A leucine on a helix of PhoU, a phosphate-specific transport system accessory protein from Spirochaetota, shares a greasy strip with a methionine and a valine, flanked by acids and lysines. This strip is where our minibinder sits. Every structure and every change in binding here comes from a computational model, and none is measured.

The target, possibly one domain of PhoU: MPREAFEHSIEELNARITAMGAATVDALQKAMFAFRERDLDSAKKIKKADVLIDMQQLEIEDLVATTMATQQPVAKDLRLLLCAIQMASDLERSADYAAHLAKATKFFVQDPQWRQTAMLEQMASIGASMITDTVNAFIGRDALLARQTSLMDDQIDHLHKTVIKEMVLLLGTRPDDAEKVTKFIQVSGYLERLGDHMTNACESILYMVEGVHAELNP

The starting binder: GLKLTFEPEVEDGEASLSITLYDPNGEVLYEEEVDSLKELRDAGEEVFDDYLEDDDDDDDDDDVEEFKAAYRRAYLVFSRLLRAARQ

Here is the predicted structure of the unmutated complex.
């Protein structure tokens, strides 16, 4: 039955997106740990995670393309498949920013005075929750969860602005540290952009569930 | 640096993909033939683990990006070949 084949493809797609989301959360958490602990060995392992997540994106994209070519989805099914491609893209971008965070570890390994990572850790924790909730919203076709999740980006944005203010103040008392201040702000920016990508994924989920129509009869 | 090649083949209606990794001097470091996308994934992970993961050189980002691009191209070609061979 053609509809049964489509449902099996969607079950596989859901499983792959769930696995990719879990891998992205794990990569983010390990990257934040590596940066906080100045652990170069842990930071190197994120390179493999980034490669594996890229492979997962490719597998999702291929599954979507094959499903479209062989099963002729109707308009609602097409929105689901397009959302899955966007989800995979935003998850891969988020993992890439986690890899950049881990890579920054080497810049700070010999400078113990740069140990104040609490705001970055909070941003990463919120980012991890956003990834998990975004995946759950996709799987459950849950527009309310997608909206709630996108609002969490406001917290990341606020923390990022606070990091910038703190680093500008630090530069006033340690002007020779301009390069390190700049790099620390850049690291905070990686986490802010991760939040932006999860918000974009949430918008794609809203399109998947609600379509492009505004309220037809308010 | 390292050179990775993928060579698809169809024989008797069955598709396969030969994967070869060469060192900078052209000597074979790794060679495998795969018959499925799952086997291709396993081979890609093995190549990364054995030859790309431990590079401490700043140039390793370029090698990893080249690996990703080559793997992506091979995956898409092989996926289509596998589908066509089953018809």
């Amino acid at each position: 039955m053609p509809r049964e084949a489509f449902e099996h493809s969607i079950e596989e797609l859901n499983a792959r997106i769930t696995a990719m989301g879990a891998a992205t959360v794990d990569a983010l958490q390990k990257a934040m740990f590596a940066f906080r602990e100045r652990d170069l060995d842990s930071a190197k392992k994120i390179k493999k995670a980034d490669v594996l997540i890229d492979m997962q994106q490719l597998e999702i994209e291929d599954l979507v393309a094959t499903t479209m070519a062989t099963q002729q989805p109707v308009a609602k099914d097409l929105r689901l498949l397009l959302c899955a491609i966007q989800m995979a893209s935003d998850l891969e971008r988020s993992a890439d920013y986690a890899a950049h965070l881990a890579k920054a570890t080497k810049f700070f390994v010999q400078d113990p005075q740069w140990r104040q990572t609490a705001m970055l850790e909070q941003m990463a924790s919120i980012g991890a929750s956003m990834i998990t909730d975004t995946v759950n919203a996709f799987i459950g076709r849950d527009a309310l969860l997608a909206r709630q999740t996108s609002l969490m980006d406001d917290q990341i944005d606020h923390l990022h602005k606070t990091v910038i203010k703190e680093m500008v103040l630090l530069l006033g008392t340690r002007p020779d540290d301009a390069e390190k201040v700049t790099k620390f702000i850049q690291v905070s920016g990686y986490l802010e952009r991760l939040g932006d990508h999860m918000t974009n994924a949430c918008e794609s989920i809203l399109y998947m569930v609600e379509g492009v129509h505004a309220e037809l009869n308010p | 640096g390292l050179k990775l090649t993928f060579e698809p083949e169809v024989e008797d209606g069955e598709a396969s993909l030969s994967i070869t990794l060469y060192d900078p001097n052209g000597e074979v470091l790794y060679e495998e033939e795969v018959d499925s996308l799952k086997e291709l994934r396993d081979a890609g992970e093995e190549v990364f683990d054995d030859y790309l993961e431990d590079d401490d050189d700043d140039d390793d980002d370029d090698d990893v990006e080249e690996f990703k691009a080559a793997y992506r191209r091979a995956y898409l070609v092989f996926s289509r070949l596998l589908r066509a061979a089953r018809q």

Substitutions are always in the binder, and the partners they touch are always the target's. Each mutant is built on and compared with the reference, the best design so far.

## Mutant 1

Binder Phe48 packs on target Lys47, Lys48 and Val51. Binder Lys68 pairs with Asp50, and Arg72 with Glu61. Is binding better after F48K, K68V and R72Y?

Prediction: No, it is far worse. The model cannot place the binder reliably. Losing an aromatic contact and these salt bridges together is probably too much.

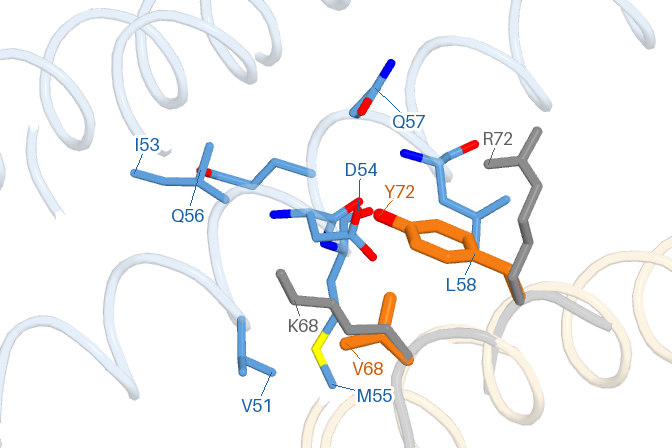
R72Y and K68V laid onto the reference pose near target Val51, Asp54 and Leu58, with old side chains gray, new ones orange and target residues blue. The close-ups each come from a single predicted structure, whose polar contacts are dashed; a bond that most other predictions lack is treated as absent in the text.

## Mutant 2

Binder Gly44 grazes target Met55, Tyr71 covers Met55 and Leu58, and Arg72 also rests on Leu58. Would G44M, Y71K and R72Y tighten or loosen the grip?

Prediction: Loosen it greatly. No dependable arrangement emerges. Lysine at 71 may be poor cover for hydrophobic side chains.

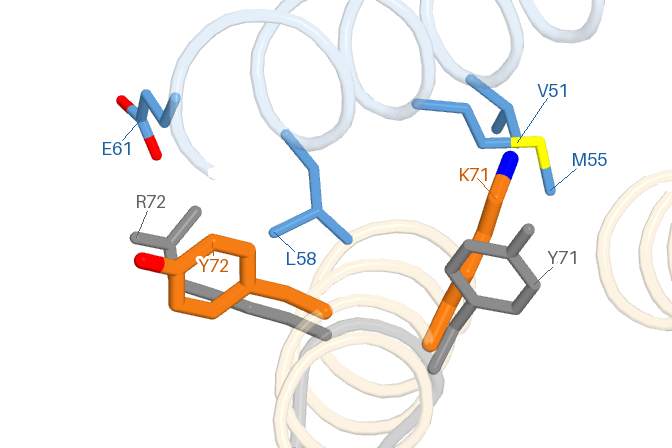
R72Y and Y71K laid onto the reference pose near target Met55 and Leu58.

## Mutant 3

Binder Asp61 pairs with target Lys103, Phe67 packs on Val51 and Met55, and Lys68 pairs with Asp50. What is the effect of D61A, F67Y and K68E?

Prediction: Negative, strongly so. The docking becomes uncertain. Glutamate at 68 would face Asp50 and Asp54, so repulsion may contribute.

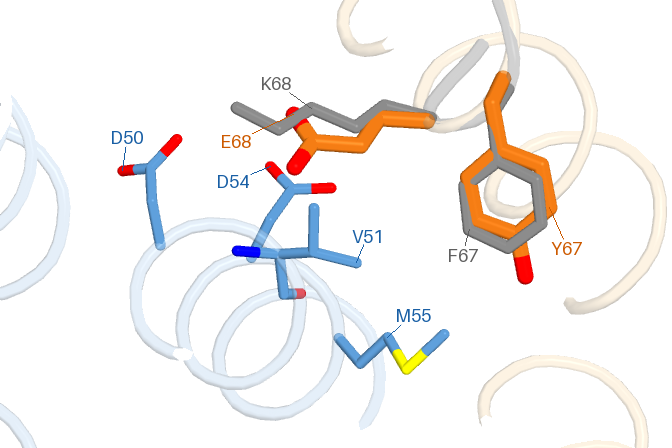
F67Y and K68E laid onto the reference pose near target Asp50, Val51 and Asp54.

## Mutant 4

Binder Tyr75 lies against target Leu58, Glu59 and Asp62, and Leu76 against Leu58. Is the mutant with Y75F and L76R going to bind worse?

Prediction: No, better, and both substitutions enter the reference. Phe75 keeps the tyrosine's partners, suggesting the hydroxyl is dispensable. Arg76 still packs on Leu58 and adds a salt bridge to Glu61, plausibly because its long chain suits a greasy patch beside an acid. Binder Arg72 gives up Glu61 and now pairs with Asp54.

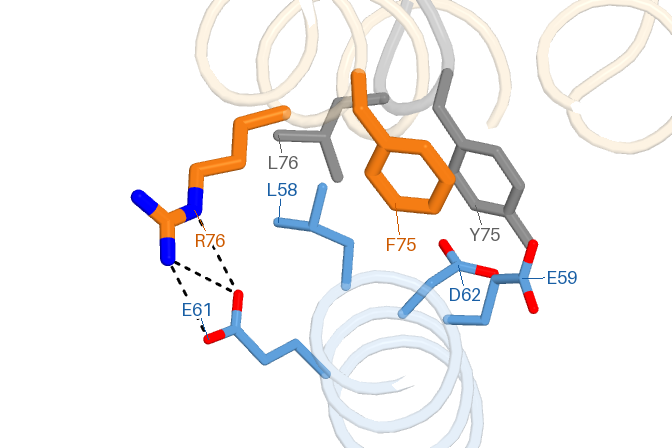
Y75F and L76R beside target Leu58, Glu59, Glu61 and Asp62.

## Mutant 5

Binder Arg41 packs on target Met55 and pairs with Glu59, while Arg83 pairs with Asp62. What do R41V and R83S do to binding?

Prediction: They weaken it sharply. Val41 touches Met55 and Glu59 but offers no charge, Ser83 has no lasting partner, and binder Tyr71 leaves Leu58. These acids seem to favor positive partners.

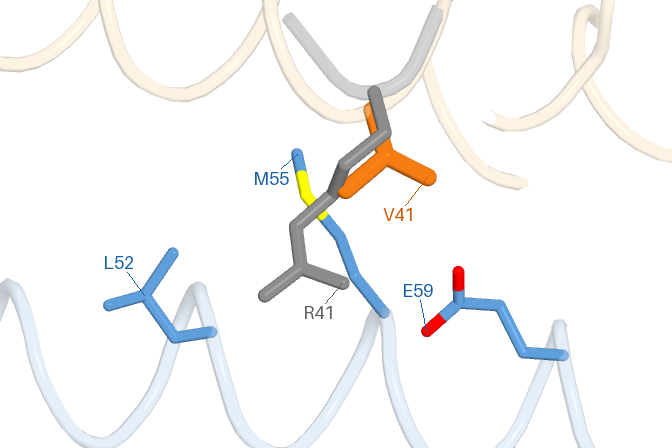
R41V beside target Met55 and Glu59.

## Mutant 6

Binder Asp49 forms a salt bridge with target Lys48, as Arg83 does with Asp62. Do D49P and R83P leave binding better or worse than the reference?

Prediction: Much worse. The model finds no convincing complex. Both charges go, and proline may also distort each binder helix.

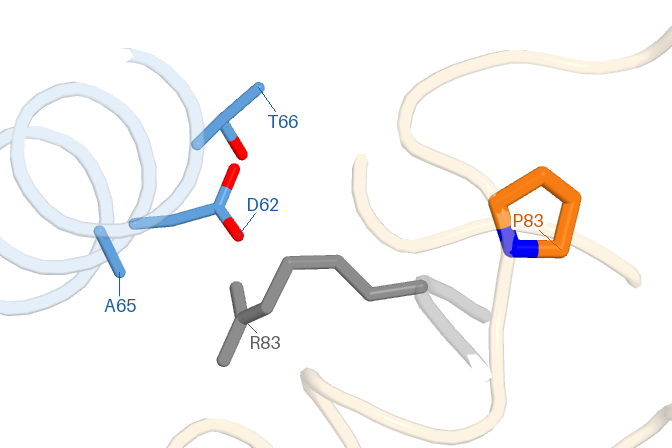
R83P laid onto the reference pose near target Asp62 and Thr66.

## Mutant 7

Binder Lys68 now pairs with target Asp50 and Asp96, and Tyr71 covers Met55 and Leu58. Is binding better after K68F and Y71L?

Prediction: No, far worse. The binder's position is unresolved. Phenylalanine cannot balance those acids, and leucine may cover less of the strip.

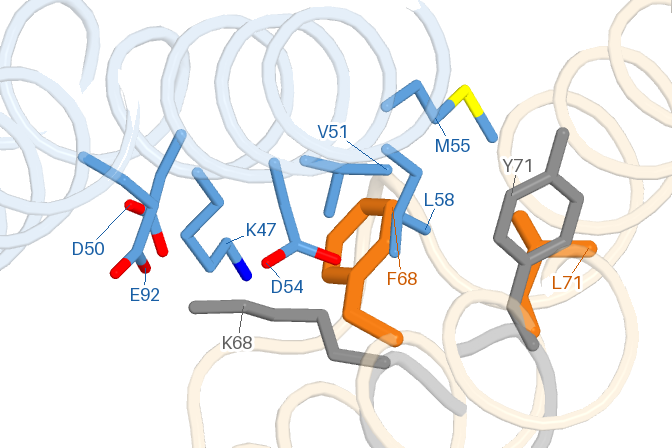
K68F and Y71L laid onto the reference pose near target Asp50, Met55 and Leu58.

## Mutant 8

Binder Asp49 pairs with target Lys48, loop residue Glu53 brushes Lys47, and Phe75 spans Leu58, Glu59 and Asp62. Would D49K, E53K and F75H tighten or loosen the grip?

Prediction: Loosen it considerably. Neither new lysine finds a stable partner, perhaps because the target is already positive here. His75 keeps only Leu58.

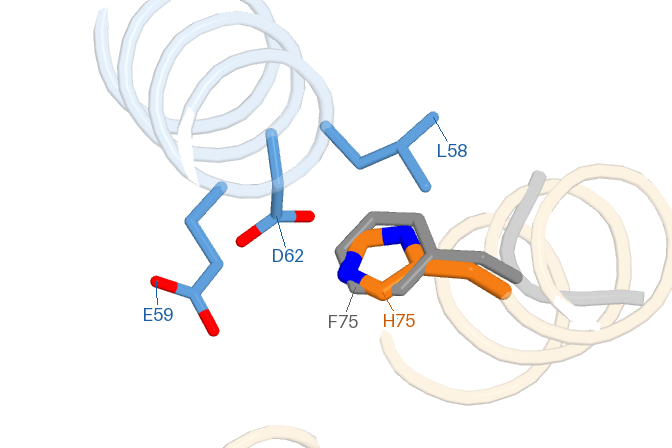
F75H beside target Leu58, Glu59 and Asp62.

## Mutant 9

Binder Phe75 packs on target Leu58 and nearby acids, and Ser79 hydrogen-bonds to Asp62. What is the effect of F75K and S79Y?

Prediction: Negative, by a wide margin. No trustworthy placement remains. Lysine lacks the ring's flat surface, and tyrosine may crowd the space serine fits.

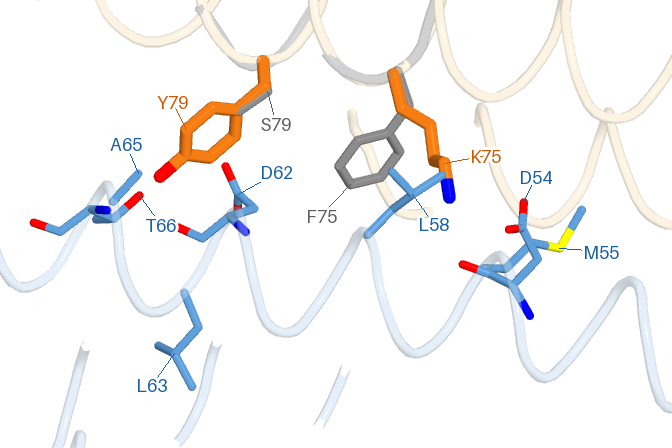
F75K and S79Y laid onto the reference pose near target Leu58 and Asp62.

## Mutant 10

Binder Glu65 sits near the like charges of target Asp50 and Asp96. Arg72 pairs with Asp54, hydrogen-bonds to Gln57 and packs on Leu58. Is the mutant with E65M and R72L going to bind worse?

Prediction: Yes, far worse. The model is unsure where it docks. Removing a repulsion might be expected to help, and the contacts do not settle which substitution costs more.

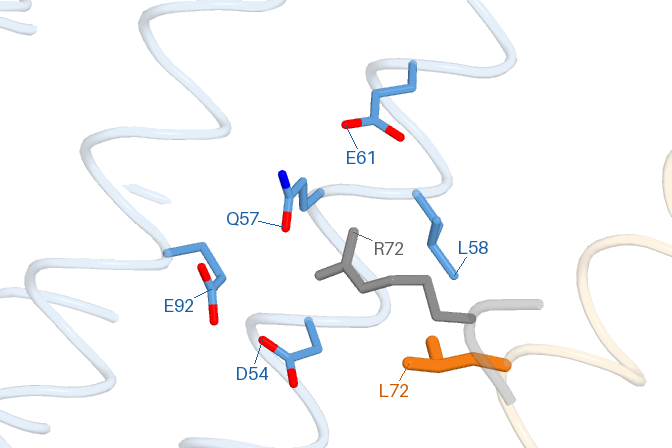
R72L beside target Asp54, Gln57 and Leu58.

## Mutant 11

Binder Val64 only skims target Lys47 and Val51, while Arg72 engages Asp54, Gln57 and Leu58. What do V64I and R72A do to binding?

Prediction: Nothing notable, and the reference stays. Ile64 packs on Lys47, Ala72 keeps Leu58, and binder Asp57 gains a salt bridge to Lys44. Arginine at 72 thus looks replaceable, at least in this company, so its loss need not explain the earlier drops.

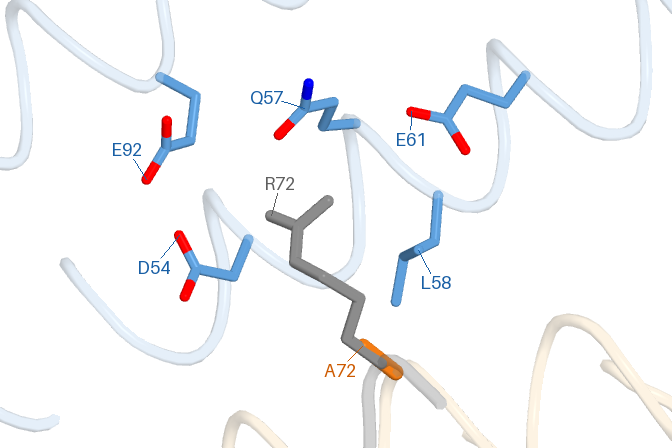
R72A beside target Asp54, Gln57 and Leu58.

## Mutant 12

Binder Asp61 packs on target Lys103 and pairs with Lys106, while Arg76 engages Leu58 and Glu61. Do D61Q and R76F leave binding better or worse?

Prediction: Much worse. Gln61 keeps only Lys103, Phe76 makes no sustained contact, and binder Ser79 loses its hydrogen bond. The missing charge pairs are a likely cause.

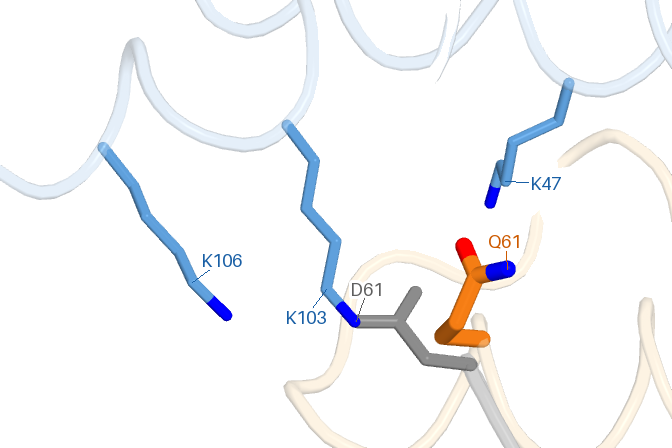
D61Q beside target Lys103 and Lys106.

## Mutant 13

Binder Leu52 has no regular partner, Phe67 packs on target Val51 and Met55, and Arg72 pairs with Asp54. Is binding better after L52I, F67M and R72E?

Prediction: No, far worse. The model settles on no clear complex. A ring is lost, and Glu72 would bring negative charge toward Asp54 and Glu61.

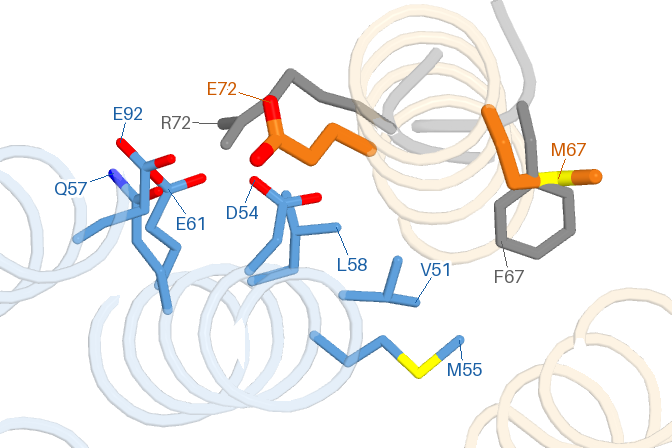
R72E and F67M laid onto the reference pose near target Val51, Asp54 and Glu61.

## Mutant 14

Binder Gly44 lies just within reach of target Met55, and Phe48 rests on Lys47, Lys48 and Val51. Would G44E and F48L tighten or loosen the grip?

Prediction: Loosen it greatly. The binding geometry is left in doubt. Glutamate may crowd Met55, and leucine may not replace the ring's breadth.

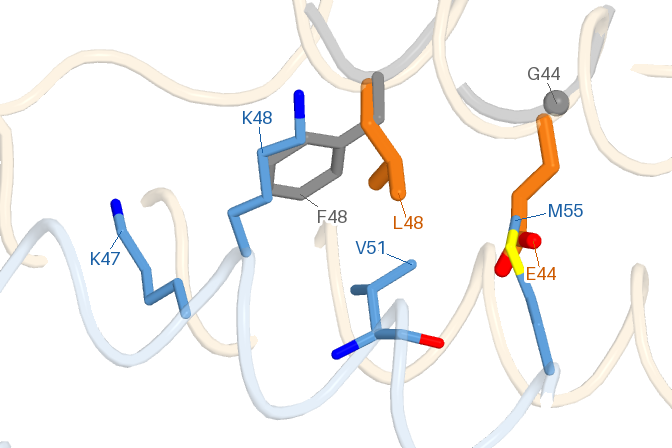
F48L and G44E laid onto the reference pose near target Lys48, Val51 and Met55.

## Mutant 15

Binder Arg41 pairs with target Glu59, loop residue Asp56 with Lys44, and Arg72 with Asp54. What is the effect of R41V, D56T and R72W?

Prediction: Negative, heavily. The binder finds no reliable seat. None of the replacements can form a salt bridge, and tryptophan may be too bulky.

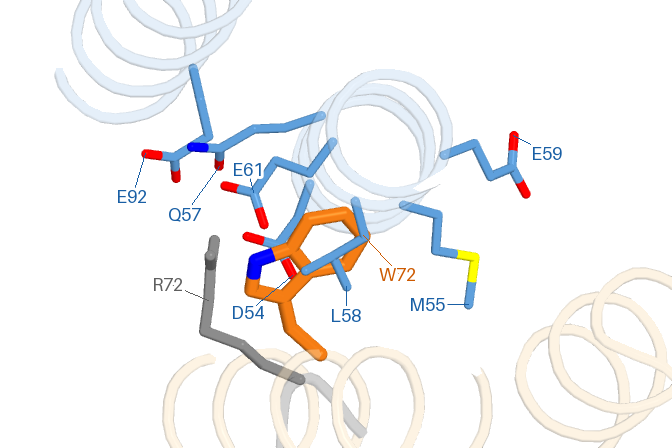
R72W laid onto the reference pose near target Asp54, Gln57 and Leu58.

## Mutant 16

Binder Arg41 engages target Met55 and Glu59, while Lys68 engages Asp50, Asp96, Val51 and Asp54. Is the mutant with R41Y and K68A going to bind worse?

Prediction: Yes, far worse. Its docking is unclear. Once more, target acids lose their positive partners, which probably matters.

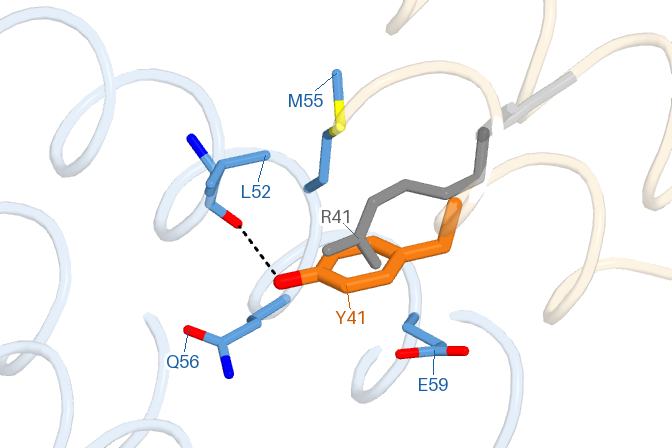
R41Y beside target Met55 and Glu59.

## Mutant 17

Binder Phe67 covers target Val51 and Met55, and Phe75 covers Leu58, Glu59 and Asp62. What do F67M and F75H do to binding?

Prediction: They weaken it severely. No well-defined complex results. Flexible methionine and polar histidine may cover the strip less well than phenylalanines.

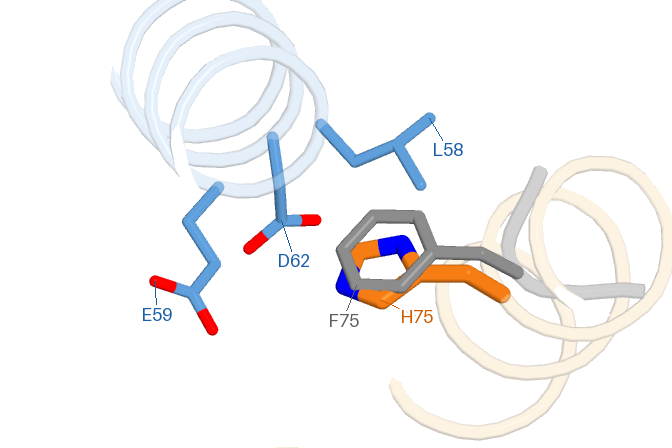
F75H beside target Leu58, Glu59 and Asp62.

## Mutant 18

Binder Glu45 packs on target Leu52, Asp63 has no persistent partner, and Val64 skims Lys47 and Val51. Do E45I, D63I and V64I leave binding better or worse?

Prediction: Better, and all three are kept. Ile45 packs on both Leu52 and Met55, Ile63 stays clear of the target, and Ile64 merely grazes Val51. Replacing a charge with a hydrophobic side chain over the strip is the likeliest reason, though no mutant isolates it.

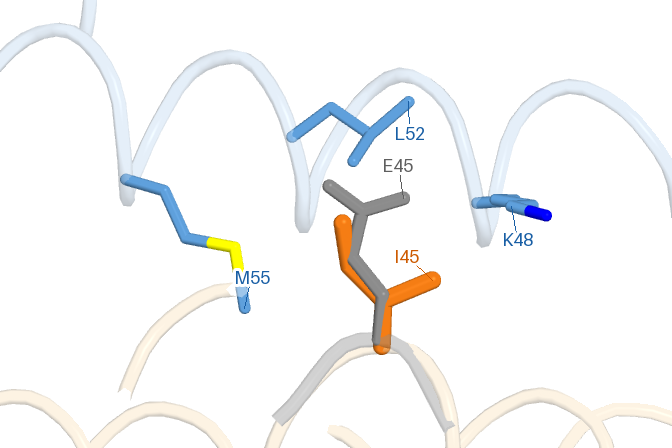
E45I beside target Leu52 and Met55.

## What the predictions favor

Mutant 18 is the best design overall, carrying E45I, D63I, V64I, Y75F and L76R. It has a confidently modelled interface and is predicted to bind far better than the start.

The final binder: GLKLTFEPEVEDGEASLSITLYDPNGEVLYEEEVDSLKELRDAGIEVFDDYLEDDDDDDDDDIIEEFKAAYRRAFRVFSRLLRAARQ

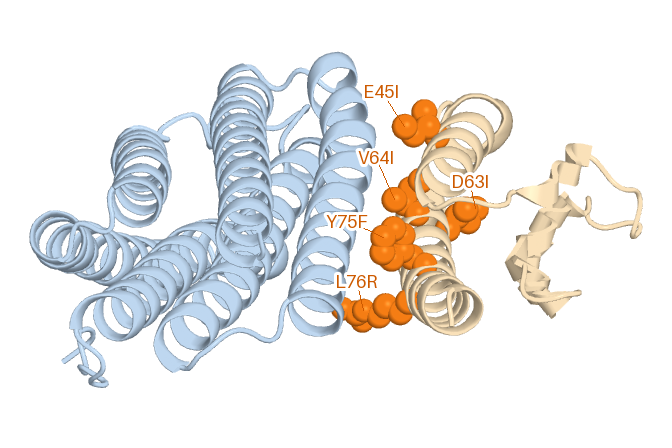
The final complex, with the target pale blue, the binder pale orange and side chains that differ from the start as orange spheres.

Since substitutions always come in groups, each position's role is an inference. The predictions favor hydrophobic cover over target Val51, Leu52, Met55 and Leu58, supplied by binder Phe48, Phe67, Tyr71, Phe75 and Ile45.

Around that strip they favor opposite charges. Binder Arg41, Lys68, Arg76 and Arg83 meet target Glu59, Asp50, Glu61 and Asp62, respectively. Binder Asp49, Asp56, Asp58 and Asp61 meet target lysines, including Lys48, Lys44 and Lys106. Small, polar Ser79 suits target Asp62, while binder position 72 can accept alanine alongside V64I.

The predictions disfavor trading the aromatic rings for smaller or more polar side chains, removing several salt bridges together, adding charges that face their like, and putting proline in the helices.